Q: An arginine sits on a loop of the Internalin G-like protein from Hathewaya histolytica, at a site that also takes in a long helix. What does an antibody Fv need in order to bind there?

The target is: MDWRYIENAKLKEFNFISKKIIDNDITVYTKMPNLEILQFPSNFYTTEQITWLVAKLPNVRGYALRPYIYFERKNGDEFASTLICGKRKPFIYHVDDKQKRRIQRCILKFNDLVDKYRNNPTIIPPT

The starting Fv is: VH: QVQLQQSGAELVKPGASVKISCKASGYTFTYFYINWVKQRPGKGLEWIGQINAGNGNTNYNGKFKGKATLTADKSSSTAYMQFSSLTSEDSAVYFCARQDPLNPRYFDYWGQGTTLTVSS VL: DIQMTQTTSSLSASLGDRVSISCRASQDVVAILNWYQQKPDGTVKLLIHYVRLRQSGVPSRFSGSGFGTDYSLTITNLEQEDIATYFCQQAYDKPFTFGAGTKLEIK

This is the structural model for those sequences.
């Protein structure tokens, strides 16, 4: 966990607690006109929910409001790694082209879902 | 509204030093990185380095280590880039650009640029 | 360092046209690929990140595509305000690197 994430969460601690109080209804965040930061674990929401939030909250910052989190090589690691954001999504090492293509396919799906929700505002929010 | 306002154009002689400023407004300066980018015609854009405005930590492109020094003043919400031992190769437009550590793979807001001319 | 190549340095097109700007990376950048627009007055703004995610306020006539090492920016229904130089950037590995730019002119 990035220590800067924790510091930012403390500055917006109310937003983190509000997520925990609000069950599966992600629409509550669109009713918060002063929301600037939305923080949640990368595996808490589904890709559909994250992409809906990205589409509806273009000015809100968040660590998991993106397709993936890239980790540079460290501590003698042979490969960089990527955590795909979304419920039950994998942690992938960049060992070969096959794994890099897995990551890229996840990004393309994420982007397609964001476009879907941006272009179709009447779609029922994912649960 | 997020704004990065850079200092004005500089005309300097070879061997001199210069310090270019980038004043931030419209956001909490200490929560973001400031990056610096060099633009010469035909050479495109070159990333010089970044500074964490909150803790002062820096990361440099190896090409600019020992040439550029990045600092930040929290009280004035201003980032600085200082060059030493200037040559004609340093003549360029220099940009500052904001980077959100929560979305660290792109630069979301840019300053207007500062033209540096090094001539004898 | 990862080299970013934009082989086309300039393009001329007519209003209403569709153009595509190419960008090649010297190695796979795993879709960490951005596009910036520099207007003739020198101002720079982010258009697209993660290959095709448009920034707020960027018209839908701008779209990005690509995979692995090969990426493109497509502009449809060209307008006068699209006169600019377009730069790709990889942010997969430091140092972050940019293409040399493609200047778009309207006939």
């Amino acid at each position: 966990m990035d220590w800067r994430y924790i510091e930012n969460a403390k500055l917006k601690e109310f937003n983190f607690i509000s997520k925990k109080i609000i069950d599966n209804d992600i629409t509550v965040y669109t009713k918060m006109p002063n929301l600037e930061i939305l923080q949640f674990p990368s595996n808490f929401y589904t890709t559909e929910q994250i992409t809906w939030l990205v589409a509806k909250l273009p000015n809100v910052r968040g660590y998991a409001l993106r397709p993936y989190i890239y980790f540079e090589r460290k501590n003698g690691d042979e490969f960089a790694s990527t955590l795909i954001c979304g419920k039950r999504k994998p942690f992938i090492y960049h060992v070969d082209d096959k794994q890099k293509r897995r990551i890229q396919r996840c990004i393309l799906k994420f982007n397609d879902l964001v476009d879907k929700y941006r272009n179709n505002p009447t779609i029922i929010p994912p649960t | 509204q997020v704004q990065l306002q850079q200092s004005g154009a500089e005309l300097v002689k070879p061997g001199a030093s210069v310090k270019i400023s980038c004043k931030a407004s419209g956001y909490t300066f200490t929560y973001f990185y400031i990056n610096w980018v060099k633009q010469r015609p035909g050479k495109g854009l070159e990333w010089i380095g970044q500074i964490n405005a909150g803790n002062g930590n820096t990361n440099y492109n190896g090409k600019f280590k020992g040439k550029a020094t990045l600092t930040a003043d929290k009280s004035s919400s201003t980032a600085y880039m200082q060059f030493s031992s200037l040559t004609s190769e340093d003549s360029a437009v220099y940009f500052c650009a904001r980077q959100d550590p929560l979305n660290p793979r792109y630069f979301d807001y840019w300053g207007q640029g500062t033209t540096l001319t090094v001539s004898s | 360092d990862i080299q970013m190549t934009q082989t086309t340095s300039s393009l001329s097109a007519s209003l209403g046209d569709r153009v595509s700007i190419s960008c090649r990376a010297s190695q796979d950048v795993v879709a960490i690929l951005n596009w910036y627009q520099q207007k003739p007055d020198g101002t720079v703004k982010l258009l697209i990140h993660y290959v095709r995610l448009r920034q707020s306020g960027v018209p839908s006539r701008f779209s990005g595509s690509g995979f692995g090492t090969d990426y493109s920016l497509t502009i449809t229904n060209l307008e006068q305000e699209d006169i600019a130089t377009y730069f790709c950037q990889q942010a997969y590995d430091k140092p972050f690197t940019f293409g040399a730019g493609t200047k778009l002119e309207i006939k």

A: The structures and binding effects here all come from computation, not measurement. H: and L: mark the antibody's heavy and light chains, target residues have no prefix, and numbering runs sequentially along each chain. Each trial is compared with the parent, the best design so far.

Q: Should I expect H:Phe32Tyr to boost binding?

A: No, expect a decline. In CDR-H1, H:Phe32 rests against that loop arginine, Arg61. Tyrosine keeps the contact and adds a hydrogen bond to it, so the contacts don't explain the loss.

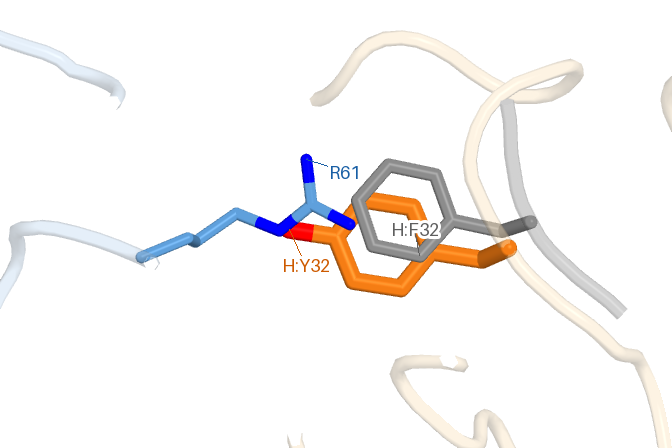
H:Phe32Tyr beside Arg61, with the old side chain gray, the new one orange and the target blue. Throughout, dashed lines are the polar contacts of just the one model drawn; the text follows the consensus of the predictions, so the two can differ.

Q: I'm tempted to drop H:Leu102Phe. Would I miss a better binder?

A: No, predicted binding is about the same. In CDR-H3, leucine touches Arg61 and Gly62. Phenylalanine also reaches Ile37, Gln39 and Tyr63 and makes a backbone hydrogen bond to Arg66, without clear benefit. The parent stands.

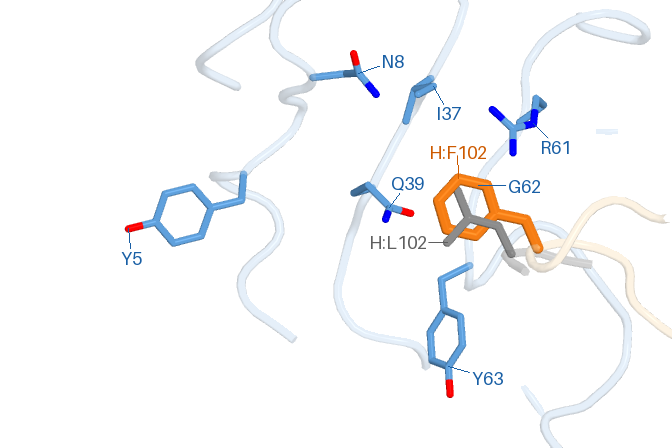
H:Leu102Phe with Ile37, Gln39, Arg61, Gly62 and Tyr63.

Q: Does H:Tyr31Asp/L:Arg52Asn make the antibody less effective at binding?

A: No, it is predicted to be more effective, and becomes the parent. Either residue at H:31, in CDR-H1, only grazes Arg61. In CDR-L2, L:52 trades packing against Asn111 and a salt bridge with Asp112 for a hydrogen bond to Asn111. Neither substitution can be credited alone.

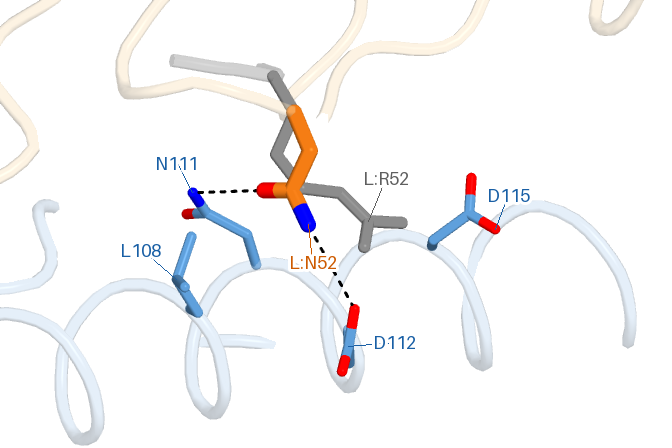
L:Arg52Asn with Leu108, Asn111, Asp112 and Asp115.

Q: Is L:Ala31Val expected to keep, gain or lose binding?

A: It is likely to lose binding. Both side chains at this CDR-L1 position meet Gln104 and Ile107 on the helix, but with valine, H:Leu102 loses touch with Gly62. Perhaps the branched side chain crowds the helix and nudges the antibody.

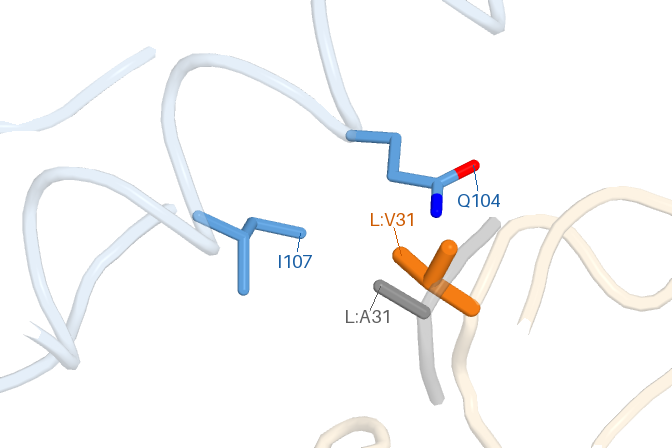
L:Ala31Val with Gln104 and Ile107.

Q: Would the antibody bind better or worse after L:Leu53Tyr?

A: Neither, the prediction is similar. Tyrosine retains this CDR-L2 leucine's contacts with Asn111 and Val114, reaches Val54 and hydrogen-bonds to Arg118. The wider footprint brings no evident advantage, so leucine stays.

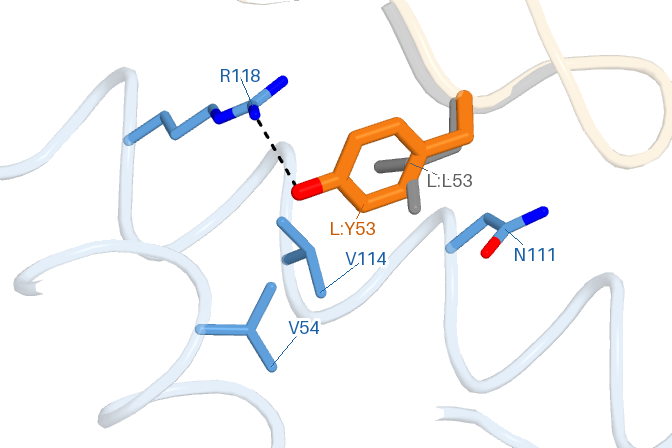
L:Leu53Tyr with Val54, Asn111, Val114 and Arg118.

Q: Should I expect a boost from H:Asp100Leu?

A: No, expect a steep decline. This CDR-H3 aspartate forms a salt bridge with Arg61, which uncharged leucine hardly reaches. H:Leu102 also loses Arg61 and Gly62, suggesting that the charge pair holds CDR-H3 against the target loop.

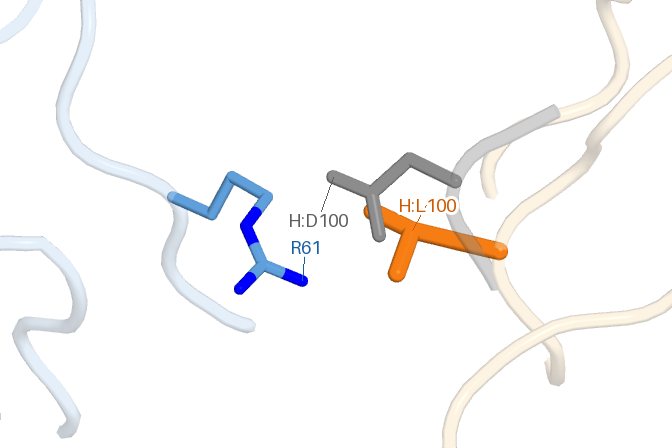
H:Asp100Leu beside Arg61.

Q: Would skipping H:Asp100Asn/L:Tyr50Trp mean missing a better binder?

A: No, skip it; predicted binding declines. Asparagine still touches Arg61 but cannot form the salt bridge. In CDR-L2, tryptophan keeps Pro67 and the backbone hydrogen bond to Asn111, exchanging Tyr68 for packing against Arg66 and Asn111. H:Leu102 loses Gly62. New contacts, including a salt bridge from H:Asp31 to Arg61, apparently don't compensate, and either substitution could be responsible.

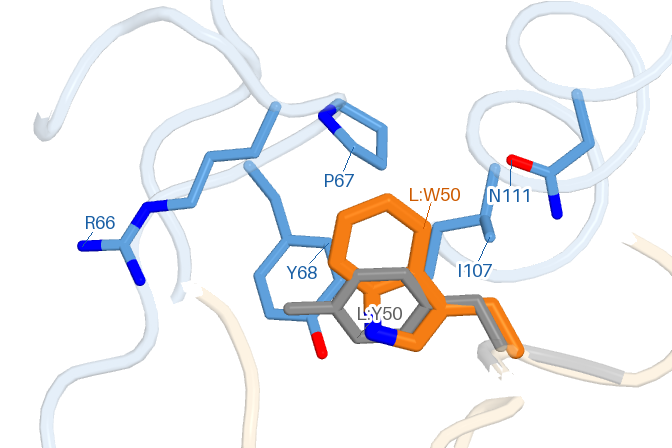
L:Tyr50Trp with Arg66, Pro67, Tyr68, Ile107 and Asn111.

Q: Does L:Asn52Leu/L:Arg54Gly render the antibody less effective?

A: Yes, far less, by prediction. In the parent's CDR-L2, L:Asn52 hydrogen-bonds to Asn111, while L:Arg54 makes a salt bridge with Asp115 and a backbone hydrogen bond to Arg118. Removing both polar side chains plausibly loosens the hold on the helix, but the variant cannot be placed reliably, so its contacts are unknown.

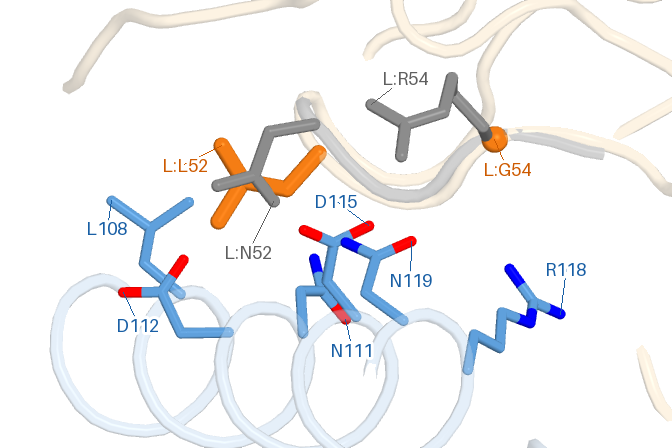
L:Asn52Leu/L:Arg54Gly laid onto the parent's pose, with Asn111, Asp112, Asp115 and Arg118.

Q: On the present parent, is H:Leu102Phe expected to keep, gain or lose binding?

A: A gain is predicted, and it is carried forward. Phenylalanine again extends beyond leucine's Arg61 and Gly62 to Ile37 and Tyr63, with the backbone hydrogen bond to Arg66. The ring may fill this patch better, though such similar contacts don't explain why it helps only now.

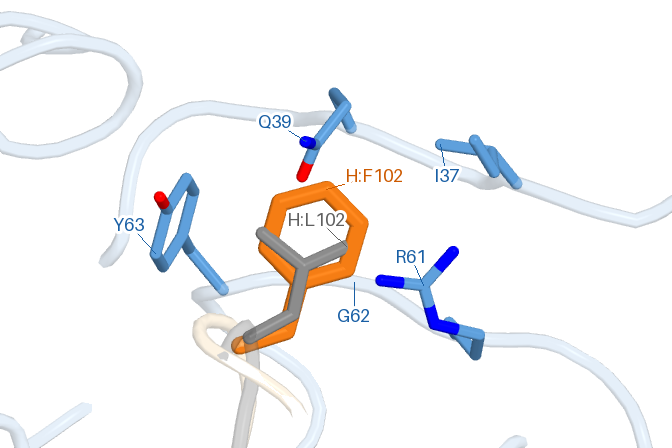
H:Leu102Phe with Ile37, Arg61, Gly62 and Tyr63.

Q: Would binding be better or worse after L:Leu53Ala?

A: Better, as modelled, making this the new parent. Alanine keeps Asn111 and gives up Val114. Bulk seems unnecessary here, but since the larger tyrosine is tolerated, simple crowding is a poor explanation, and the cause remains unclear.

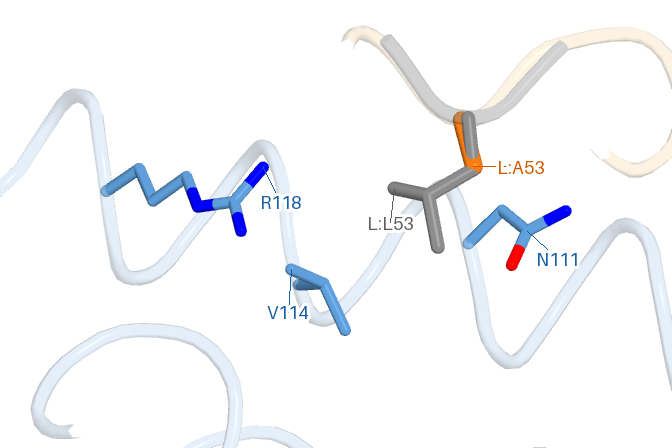
L:Leu53Ala with Asn111, Val114 and Arg118.

Q: Should I expect L:Lys94Asn to improve binding?

A: No, expect a large decline. This CDR-L3 lysine has no consistent target contact, and the variant has no dependable modelled position. An indirect role in loop shape or charge balance is possible, but the contacts offer no answer.

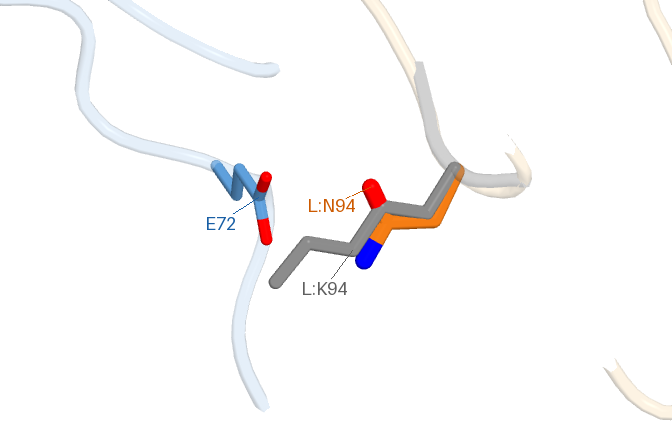
L:Lys94Asn laid onto the parent's pose, with Glu72.

Q: If I drop H:Phe102Asp, do I miss a better binder?

A: No, drop it; predicted binding falls sharply. The backbone hydrogen bond to Arg66 survives, but the ring's contacts with Ile37, Arg61, Gly62 and Tyr63 vanish. H:Asp31 gains a salt bridge with Arg61, while H:Asp100 stops packing against it. Despite the nearby arginines, this spot seems to prefer a hydrophobic side chain to another acid.

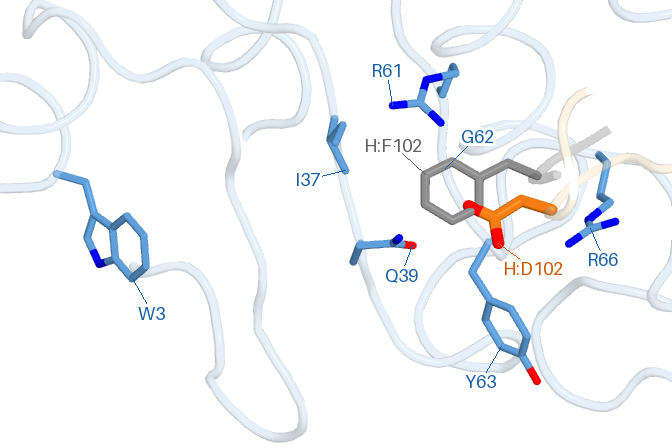
H:Phe102Asp with Ile37, Arg61, Gly62, Tyr63 and Arg66.

Q: Does H:Pro101Ser/L:Asn52Arg make binding less effective?

A: Yes, it is computed to be much less effective. In this parent, L:Asn52 lies against Leu108 and hydrogen-bonds to Asn111 and Asp112. Arginine bonds to the Leu108 backbone and pairs with Asp112 but leaves Asn111, and L:Arg54 loses its salt bridge with Asp115. In CDR-H3, serine lacks proline's faint contact with Arg61, and H:Phe102 loses Ile37, perhaps because the loop is less rigid. The two effects cannot be separated.

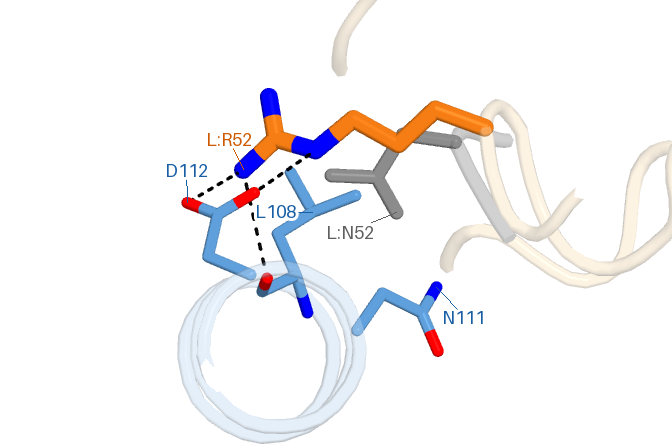
L:Asn52Arg with Leu108, Asn111 and Asp112.

Q: Is L:Asp28Gln expected to keep, gain or lose binding?

A: It is likely to keep it. In CDR-L1, glutamine replaces a like-charge approach to Asp97 with a hydrogen bond, retaining Lys100 and Gln104. L:Tyr71 gains a hydrogen bond to Gln104 as L:Val30 loses contact with it. These changes may offset each other, and the parent stays.

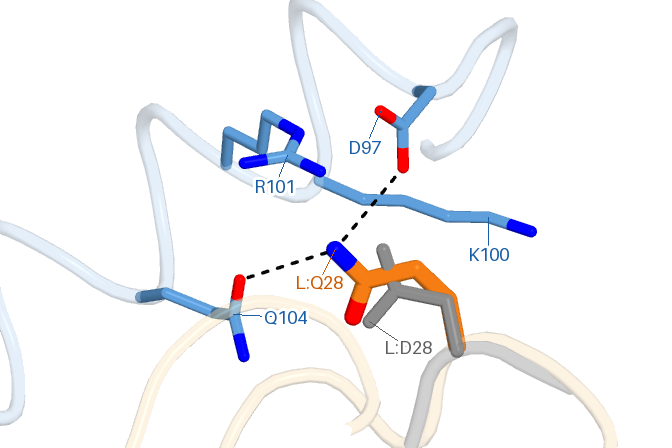
L:Asp28Gln with Asp97, Lys100, Arg101 and Gln104.

Q: Would the antibody bind better or worse with L:Tyr92His?

A: Neither, expect similar binding. This CDR-L3 tyrosine lies against Tyr70 and hydrogen-bonds to His94, whereas histidine meets Phe79 instead. The position seems to accept either arrangement, and tyrosine is retained.

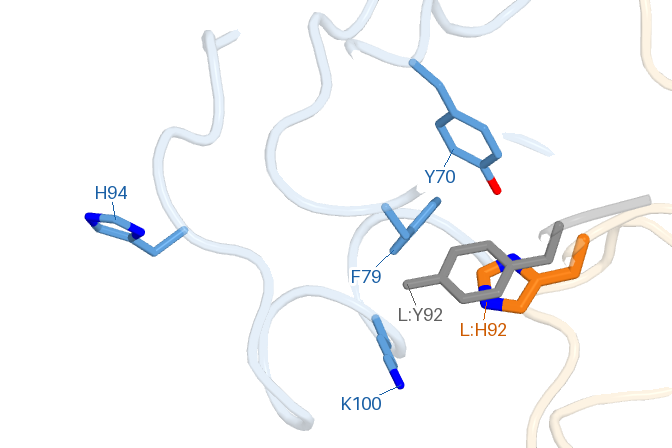
L:Tyr92His with Tyr70, Phe79 and His94.

Q: Should I expect H:Asp100Gln/L:Tyr50Trp to boost binding?

A: No, expect a major decline. Glutamine has no lasting target contact, so the Arg61 salt bridge is gone. Tryptophan keeps the backbone hydrogen bond to Asn111 but leaves Pro67, Tyr68 and Ile107 for Phe110. The antibody shifts, and H:Phe102 loses Ile37, Arg61 and Gly62. This fits a need for charge at H:100, although tryptophan may contribute.

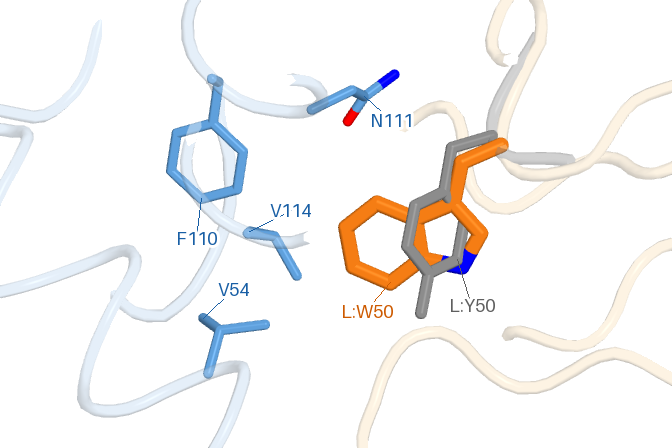
L:Tyr50Trp with Val54, Phe110, Asn111 and Val114, the parent laid onto the new pose.

Q: Which design comes out best overall?

A: The one carrying H:Tyr31Asp/H:Leu102Phe/L:Arg52Asn/L:Leu53Ala. It is predicted to bind far better than the start, with a confidently modelled interface.

Its sequence is: VH: QVQLQQSGAELVKPGASVKISCKASGYTFTDFYINWVKQRPGKGLEWIGQINAGNGNTNYNGKFKGKATLTADKSSSTAYMQFSSLTSEDSAVYFCARQDPFNPRYFDYWGQGTTLTVSS VL: DIQMTQTTSSLSASLGDRVSISCRASQDVVAILNWYQQKPDGTVKLLIHYVNARQSGVPSRFSGSGFGTDYSLTITNLEQEDIATYFCQQAYDKPFTFGAGTKLEIK

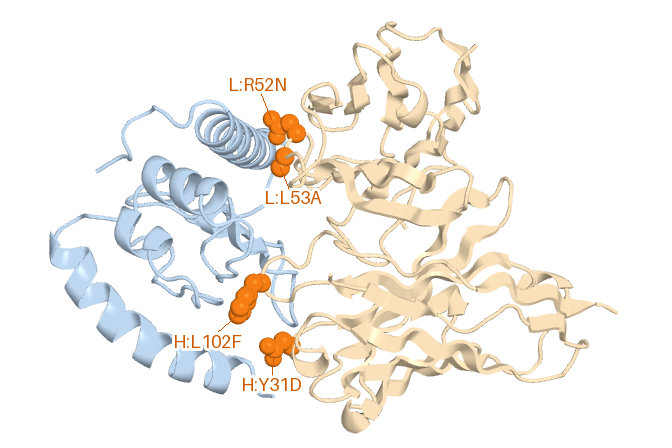
The final complex, with the target pale blue, the antibody pale orange and the substituted side chains as orange spheres.

Q: What does this target want from a binder?

A: At the Arg61 loop, the predictions favor aspartate at H:100 for the salt bridge, phenylalanine at H:32 and a hydrophobic residue at H:102, with phenylalanine best in the improved background.

Along the helix, they favor alanine at L:31 and L:53. The best design also uses L:Tyr50 against Pro67 and Tyr68, L:Asn52 bonding to Asn111 and Asp112, and L:Arg54 paired with Asp115, though evidence for these comes only from double substitutions. L:28 and L:92 appear more tolerant.

The predictions argue against neutralizing H:100, placing an acid at H:102, enlarging L:Ala31 to valine or swapping L:Lys94 for asparagine. They also warn against choosing a side chain merely because it adds contacts.